Student: How does a helical binder grip strands where greasy side chains lie among charged and polar ones? My target is the urease accessory protein UreE from Neisseriales.

Target sequence: MIITKICGNLTNTQLRANLDLDYIELEWFELNKRVMRKTTRNNLELGINISENGFSFNDQDILFDDGVKAIIVKVIPAKCIAISPASKSELAVVCYELGNRHAPLFIDENNPDCLLVPFDQPMLVLLKKILANVEVVDARLVKPLTAQKNISHEHHHH

Starting binder: GLSEEELYEFFEKFFEASIEAAEDLGGDDEVAKKLFDIFFDFLEAFQDNGFNDEEFEEFFEEFEEVLENADDEFKEAFEKLLSRFL

Tutor: It has to cover nonpolar surface while leaving polar groups with partners or water. Every structure and outcome we discuss is computed, not measured.

Student: What happens in the first trial, with Asp37Gln and Glu44Trp in the binder's second helix?

Tutor: Predicted affinity decreases. Both acids form salt bridges with the target's Arg37, which neutral replacements cannot do. The variant has no reliable placement, so that explanation is an inference.

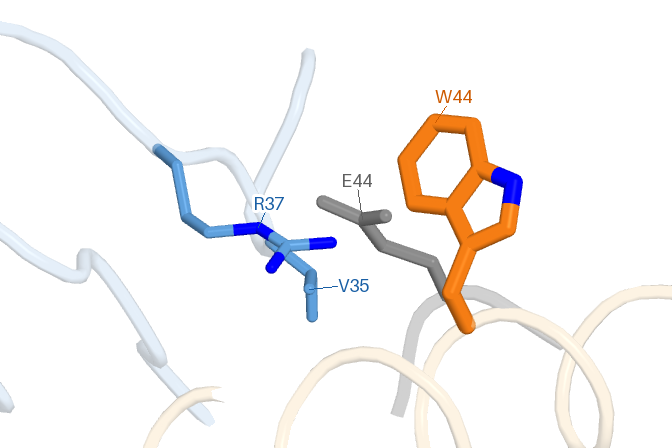
Glu44Trp near target Val35 and Arg37, with the old side chain gray, the new orange and target residues blue. Only one of the repeated predictions is pictured each time, with dashes for its possible hydrogen bonds; the text counts only contacts that most of the models share.

Student: And Tyr8Phe with Glu12Val, in the first helix?

Tutor: The pair is predicted to boost binding, and this design becomes the reference, our running best. Neither residue at position 8 makes steady contact. Val12 gives up glutamate's hydrogen bond to target Asn49 and only grazes it, while binder Glu23 gains one to the target's Met1 backbone. These contacts don't clearly explain the gain.

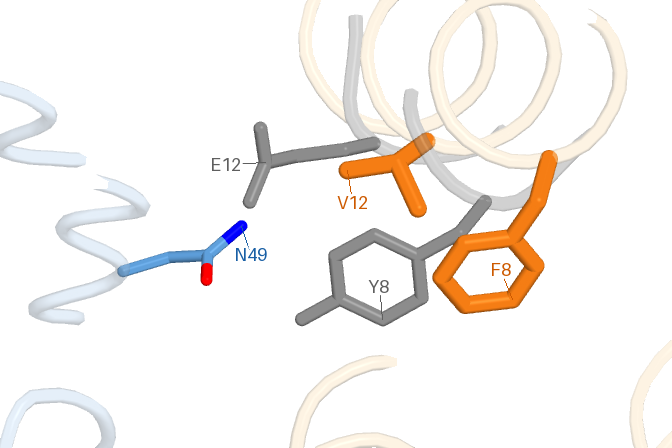
Glu12Val and Tyr8Phe, with target Asn49.

Student: What about Asp37Glu with Gly50Tyr?

Tutor: Predicted affinity is far lower, and the pose becomes uncertain. Asp37 pairs with target Arg37, while Gly50 lies in a loop without steady contact. The longer acid may fit poorly, or the loop may need glycine's flexibility.

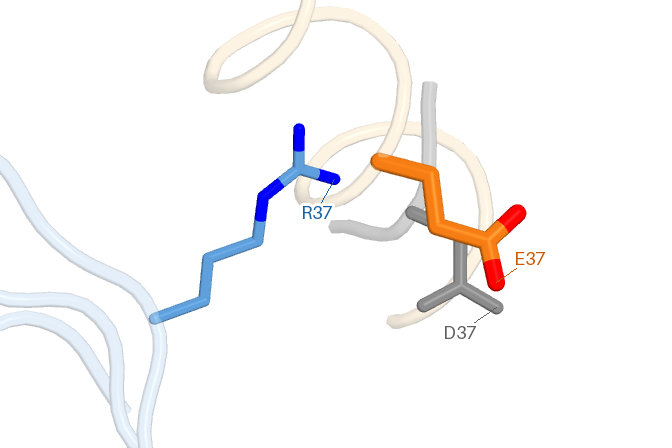
Asp37Glu beside target Arg37.

Student: Suppose the second helix gets Phe40Tyr and Leu43Trp?

Tutor: Together they are predicted to diminish binding sharply. Phe40 rests against the target's Ile2, Val35, Arg37 and Gly47 through Asn49, and Leu43 against Val35 and Asn49. No dependable pose emerges, perhaps because this patch has little room for an added hydroxyl or a bulky indole.

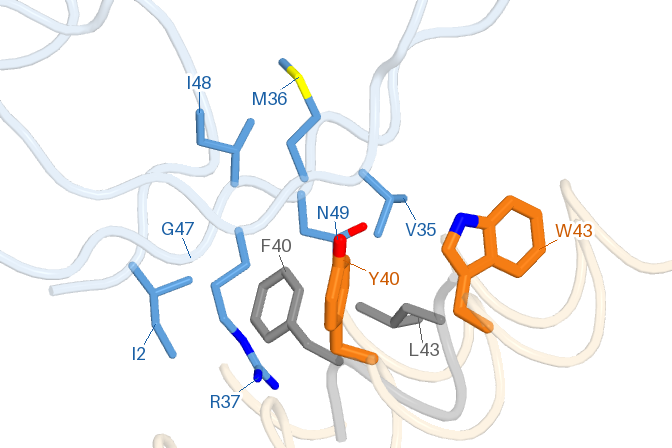
Phe40Tyr and Leu43Trp amid target Ile2, Val35, Arg37 and Asn49.

Student: How do Ala21Leu and Phe36Tyr fare?

Tutor: They are predicted to be harmful. Position 21 makes no steady contact either way. Tyr36 hydrogen-bonds to the target's Gly47 backbone but loses phenylalanine's packing on Ile2, Glu45 and Leu46. Binder Glu16 and Ile19 also leave Ile2, and Glu16 loses its bond to Asn49. One new bond apparently cannot repay all that.

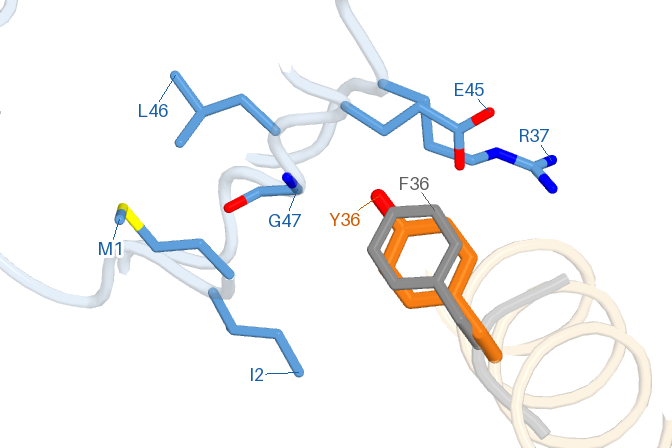
Phe36Tyr with target Ile2, Arg37, Glu45, Leu46 and Gly47.

Student: What do Lys13Asp, Phe15Ala and Phe36Arg do?

Tutor: Predicted affinity increases, and all three enter the reference. Asp13 gains a hydrogen bond to target Ser51, Ala15 brushes Asn49, and Arg36 keeps only the Ile2 contact. The binder shifts, bringing its Glu5 to target Arg34 and Asn53 and its Phe8 onto Arg34, while Glu16 and Glu23 lose their hydrogen bonds. The new seating may explain the gain, but no single edit can take credit.

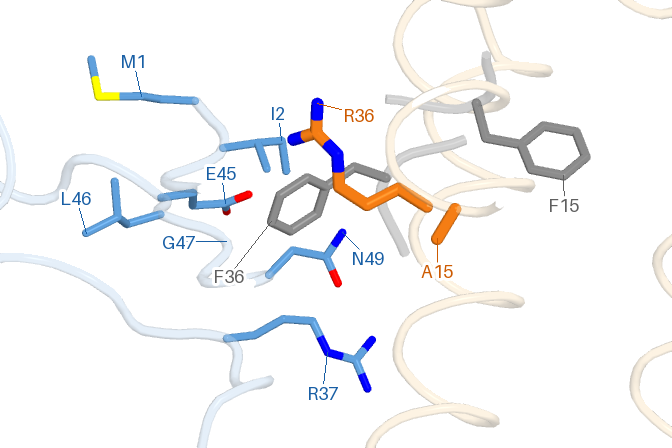
Phe36Arg and Phe15Ala, with target residues including Ile2, Arg37 and Asn49.

Student: And Glu5Ala with Glu44Tyr?

Tutor: Predicted affinity falls steeply, with no trustworthy pose. Binder Glu5 pairs with target Arg34, and Glu44 with Arg37, whose backbone it also hydrogen-bonds. Removing a charge partner from both arginines is a plausible cause.

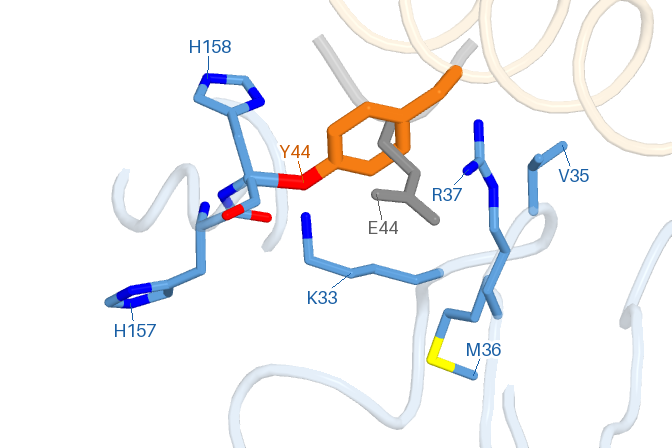
Glu44Tyr near target Lys33, Val35, Met36 and Arg37.

Student: What does Phe40Ser do alone?

Tutor: It is predicted to be very harmful, and the binder's placement becomes doubtful. The ring covers target Ile2, Val35 through Arg37, Gly47 and Ile48. Small, polar serine presumably leaves that surface unfilled, and this time the loss traces to one position.

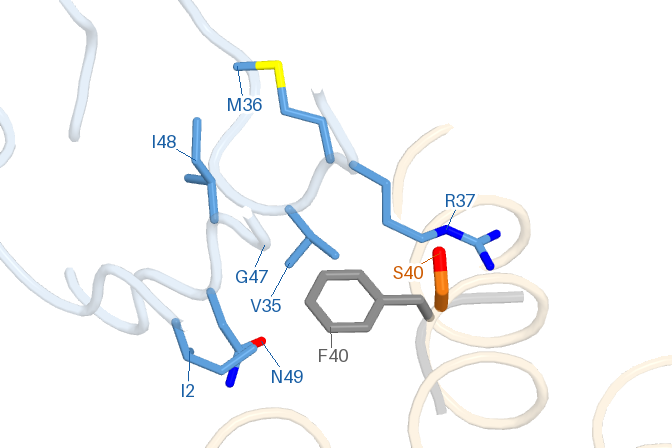
Phe40Ser facing target Ile2, Val35 through Arg37, and Gly47 through Asn49.

Student: What about Glu16Asn, in the first helix?

Tutor: Predicted affinity is higher, so Asn16 joins the reference. Glutamate only leans on target Thr4, whereas asparagine packs against Asn49 and hydrogen-bonds to both its side chain and its backbone. An amide can donate as well as accept, which probably suits this partner. Binder Glu9 also reaches Ser51 and Phe40 regains Asn49, though Glu44 loses its bond to the Arg37 backbone.

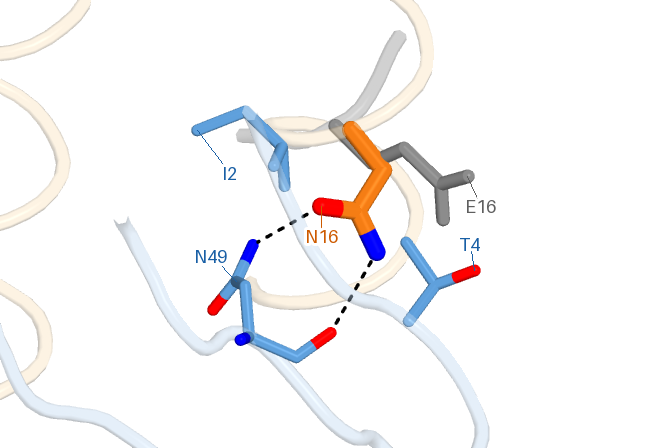
Glu16Asn with target Ile2, Thr4 and Asn49.

Student: And Phe8Thr?

Tutor: That edit is predicted to diminish binding greatly. Phe8 now lies on target Arg34 and Val35, and threonine holds neither. The binder moves, its Glu5 leaving Arg34 and Asn53 and its Glu9 leaving Ser51. The ring seems to steady this end of the helix.

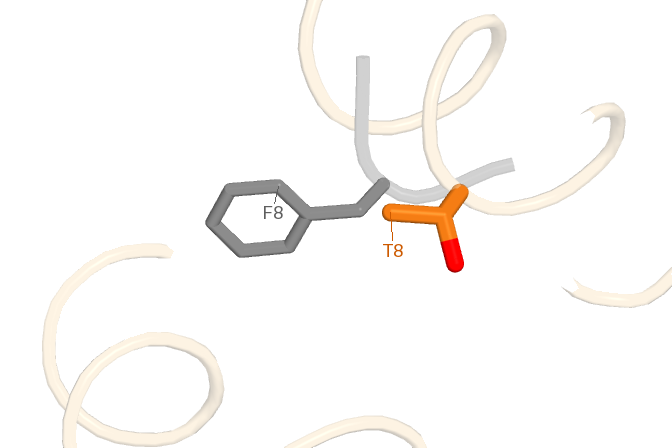
Phe8Thr, with no target residue close enough to draw.

Student: How about Glu9Asp, Phe56Tyr and Glu65Lys?

Tutor: Predicted affinity is about the same, so the reference stands. Asp9 trades contact with target Ser51 for a salt bridge to Arg34 and a hydrogen bond to Asn53, just as binder Glu5 loses both partners. One acid seems to stand in for another. Positions 56 and 65, in the third helix, make no steady contact.

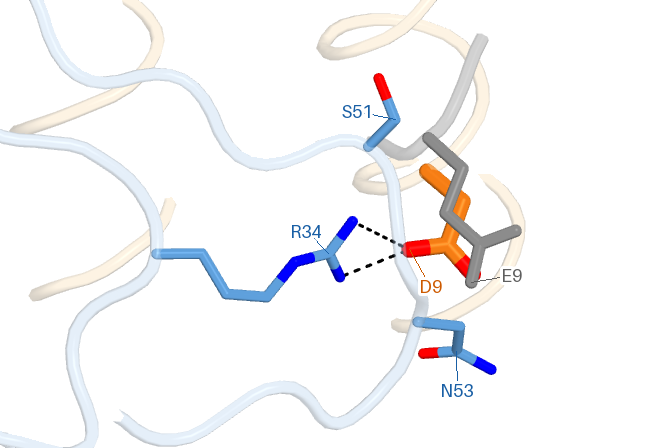
Glu9Asp with target Arg34, Ser51 and Asn53.

Student: What comes of Phe8Glu, Asp13Thr and Gln47Glu?

Tutor: Predicted affinity is much lower. Glu47 keeps glutamine's hydrogen bonds to the target's Arg34 and Val35 backbone and adds a salt bridge to Arg34. But position 8 loses its packing, position 13 loses Ser51, and the binder shifts, detaching Glu5 and Glu9. This resembles Phe8Thr, so the missing ring may be largely responsible.

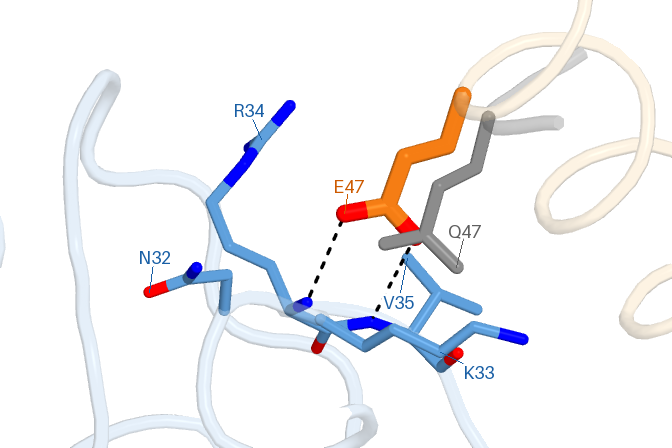
Gln47Glu beside target Asn32, Lys33, Arg34 and Val35.

Student: And Asp37Glu, Phe40Val and Glu44Asp?

Tutor: The combination is predicted to be severely harmful, leaving no convincing pose. Both acids keep their charge but change their reach toward target Arg37, and valine is much smaller than the ring it replaces. Given Phe40Ser, lost packing could be enough, so this says little about acid length.

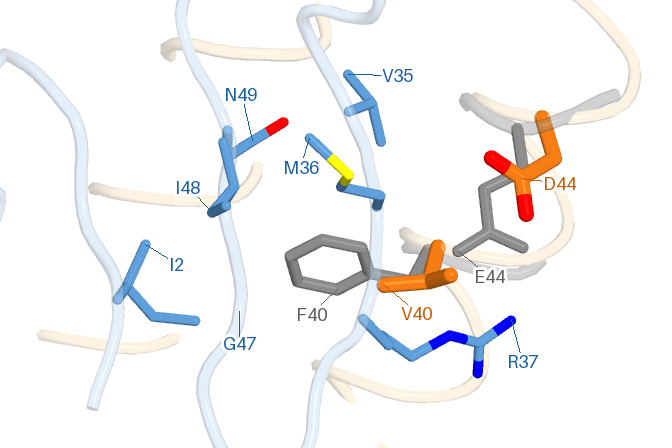
Phe40Val and Glu44Asp, with target residues including Ile2, Val35, Arg37 and Asn49.

Student: What about Glu65Lys by itself?

Tutor: It is predicted to be harmless, though no improvement, and is not kept. Neither side chain steadily touches the target, which probably explains why reversing the charge matters so little.

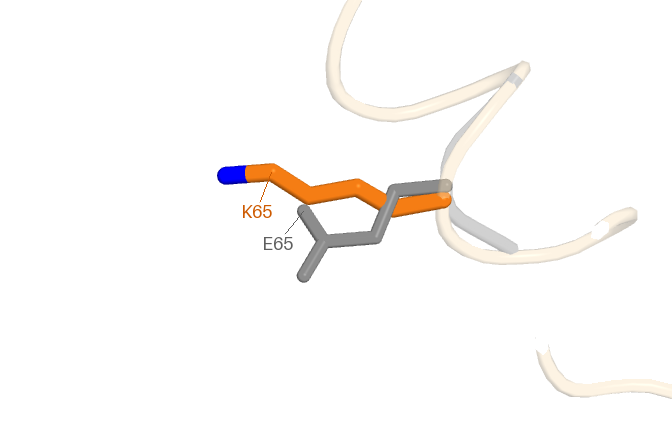
Glu65Lys, with no target residue within drawing range.

Student: And Gly27Leu, in a binder loop?

Tutor: Predicted affinity hardly changes, and the reference keeps glycine. The position has no lasting target contact before or after, so the added nonpolar bulk apparently finds nothing to grip.

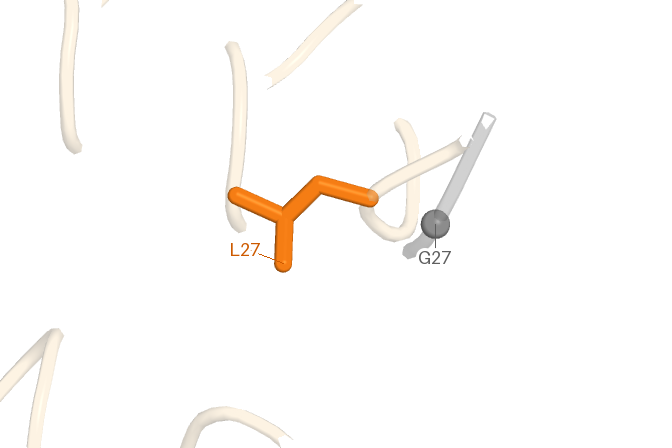
Gly27Leu, with no target residue near enough to show.

Student: What happens with Asn16Gly, Arg36Lys and Asp41Ser?

Tutor: Predicted affinity decreases substantially. Gly16 loses both hydrogen bonds to target Asn49, Lys36 loses Ile2, and Ser41 offers Arg37 a hydrogen bond in place of a salt bridge. Glycine may also loosen the helix. Any of these could contribute.

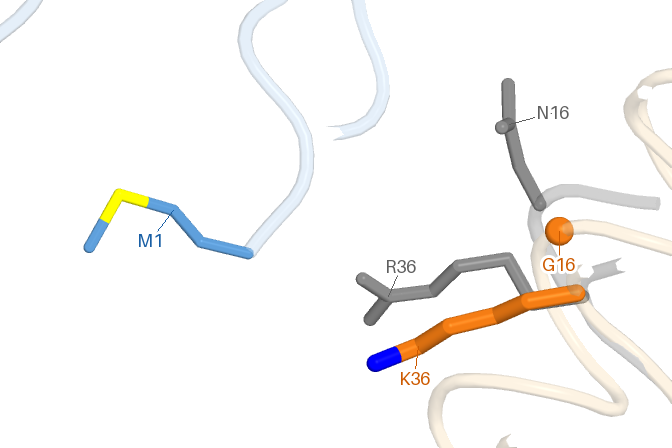
Asn16Gly and Arg36Lys, with target Met1.

Student: Which design is best overall?

Tutor: The one carrying Tyr8Phe, Glu12Val, Lys13Asp, Phe15Ala, Glu16Asn and Phe36Arg. Its predicted affinity is far higher than the starting binder's, and its interface is modelled with confidence.

Final binder: GLSEEELFEFFVDFANASIEAAEDLGGDDEVAKKLRDIFFDFLEAFQDNGFNDEEFEEFFEEFEEVLENADDEFKEAFEKLLSRFL

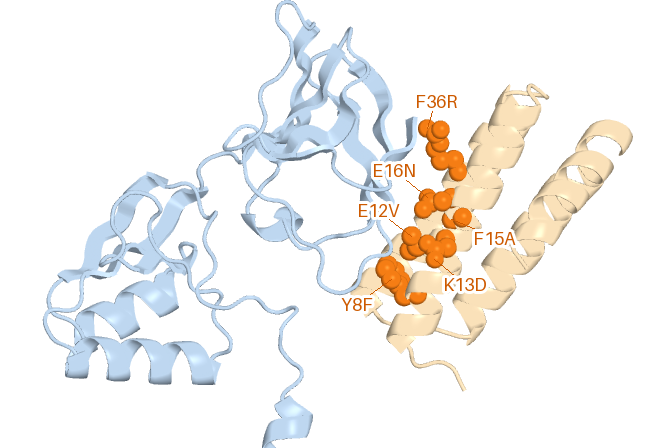
The final complex, with the target pale blue, the binder pale orange and side chains changed from the start as orange spheres.

Student: So what does this target want from a binder?

Tutor: The predictions favor phenylalanine at binder position 40, covering the target's strands around Ile2, Val35 and Gly47, another at 8 against Arg34 and Val35, and a short amide at 16 to pair with Asn49. Single edits support all three.

With less direct evidence, they favor acids at binder positions 37, 41 and 44 around target Arg37, and one at 5 or 9 for Arg34. In the best model, binder Val12 lies along Asn49 through Ser51, Asp13 bonds to Ser51, Arg36 touches Ile2, Leu43 covers Val35, and Gln47 bonds to the Arg34 and Val35 backbone.

They argue against shrinking either phenylalanine, enlarging positions 40 and 43 together, stripping acids from the target's arginines, or trading broad packing for one polar contact. The edits tried at positions 27 and 65, which have no steady target contact, offer no predicted gain.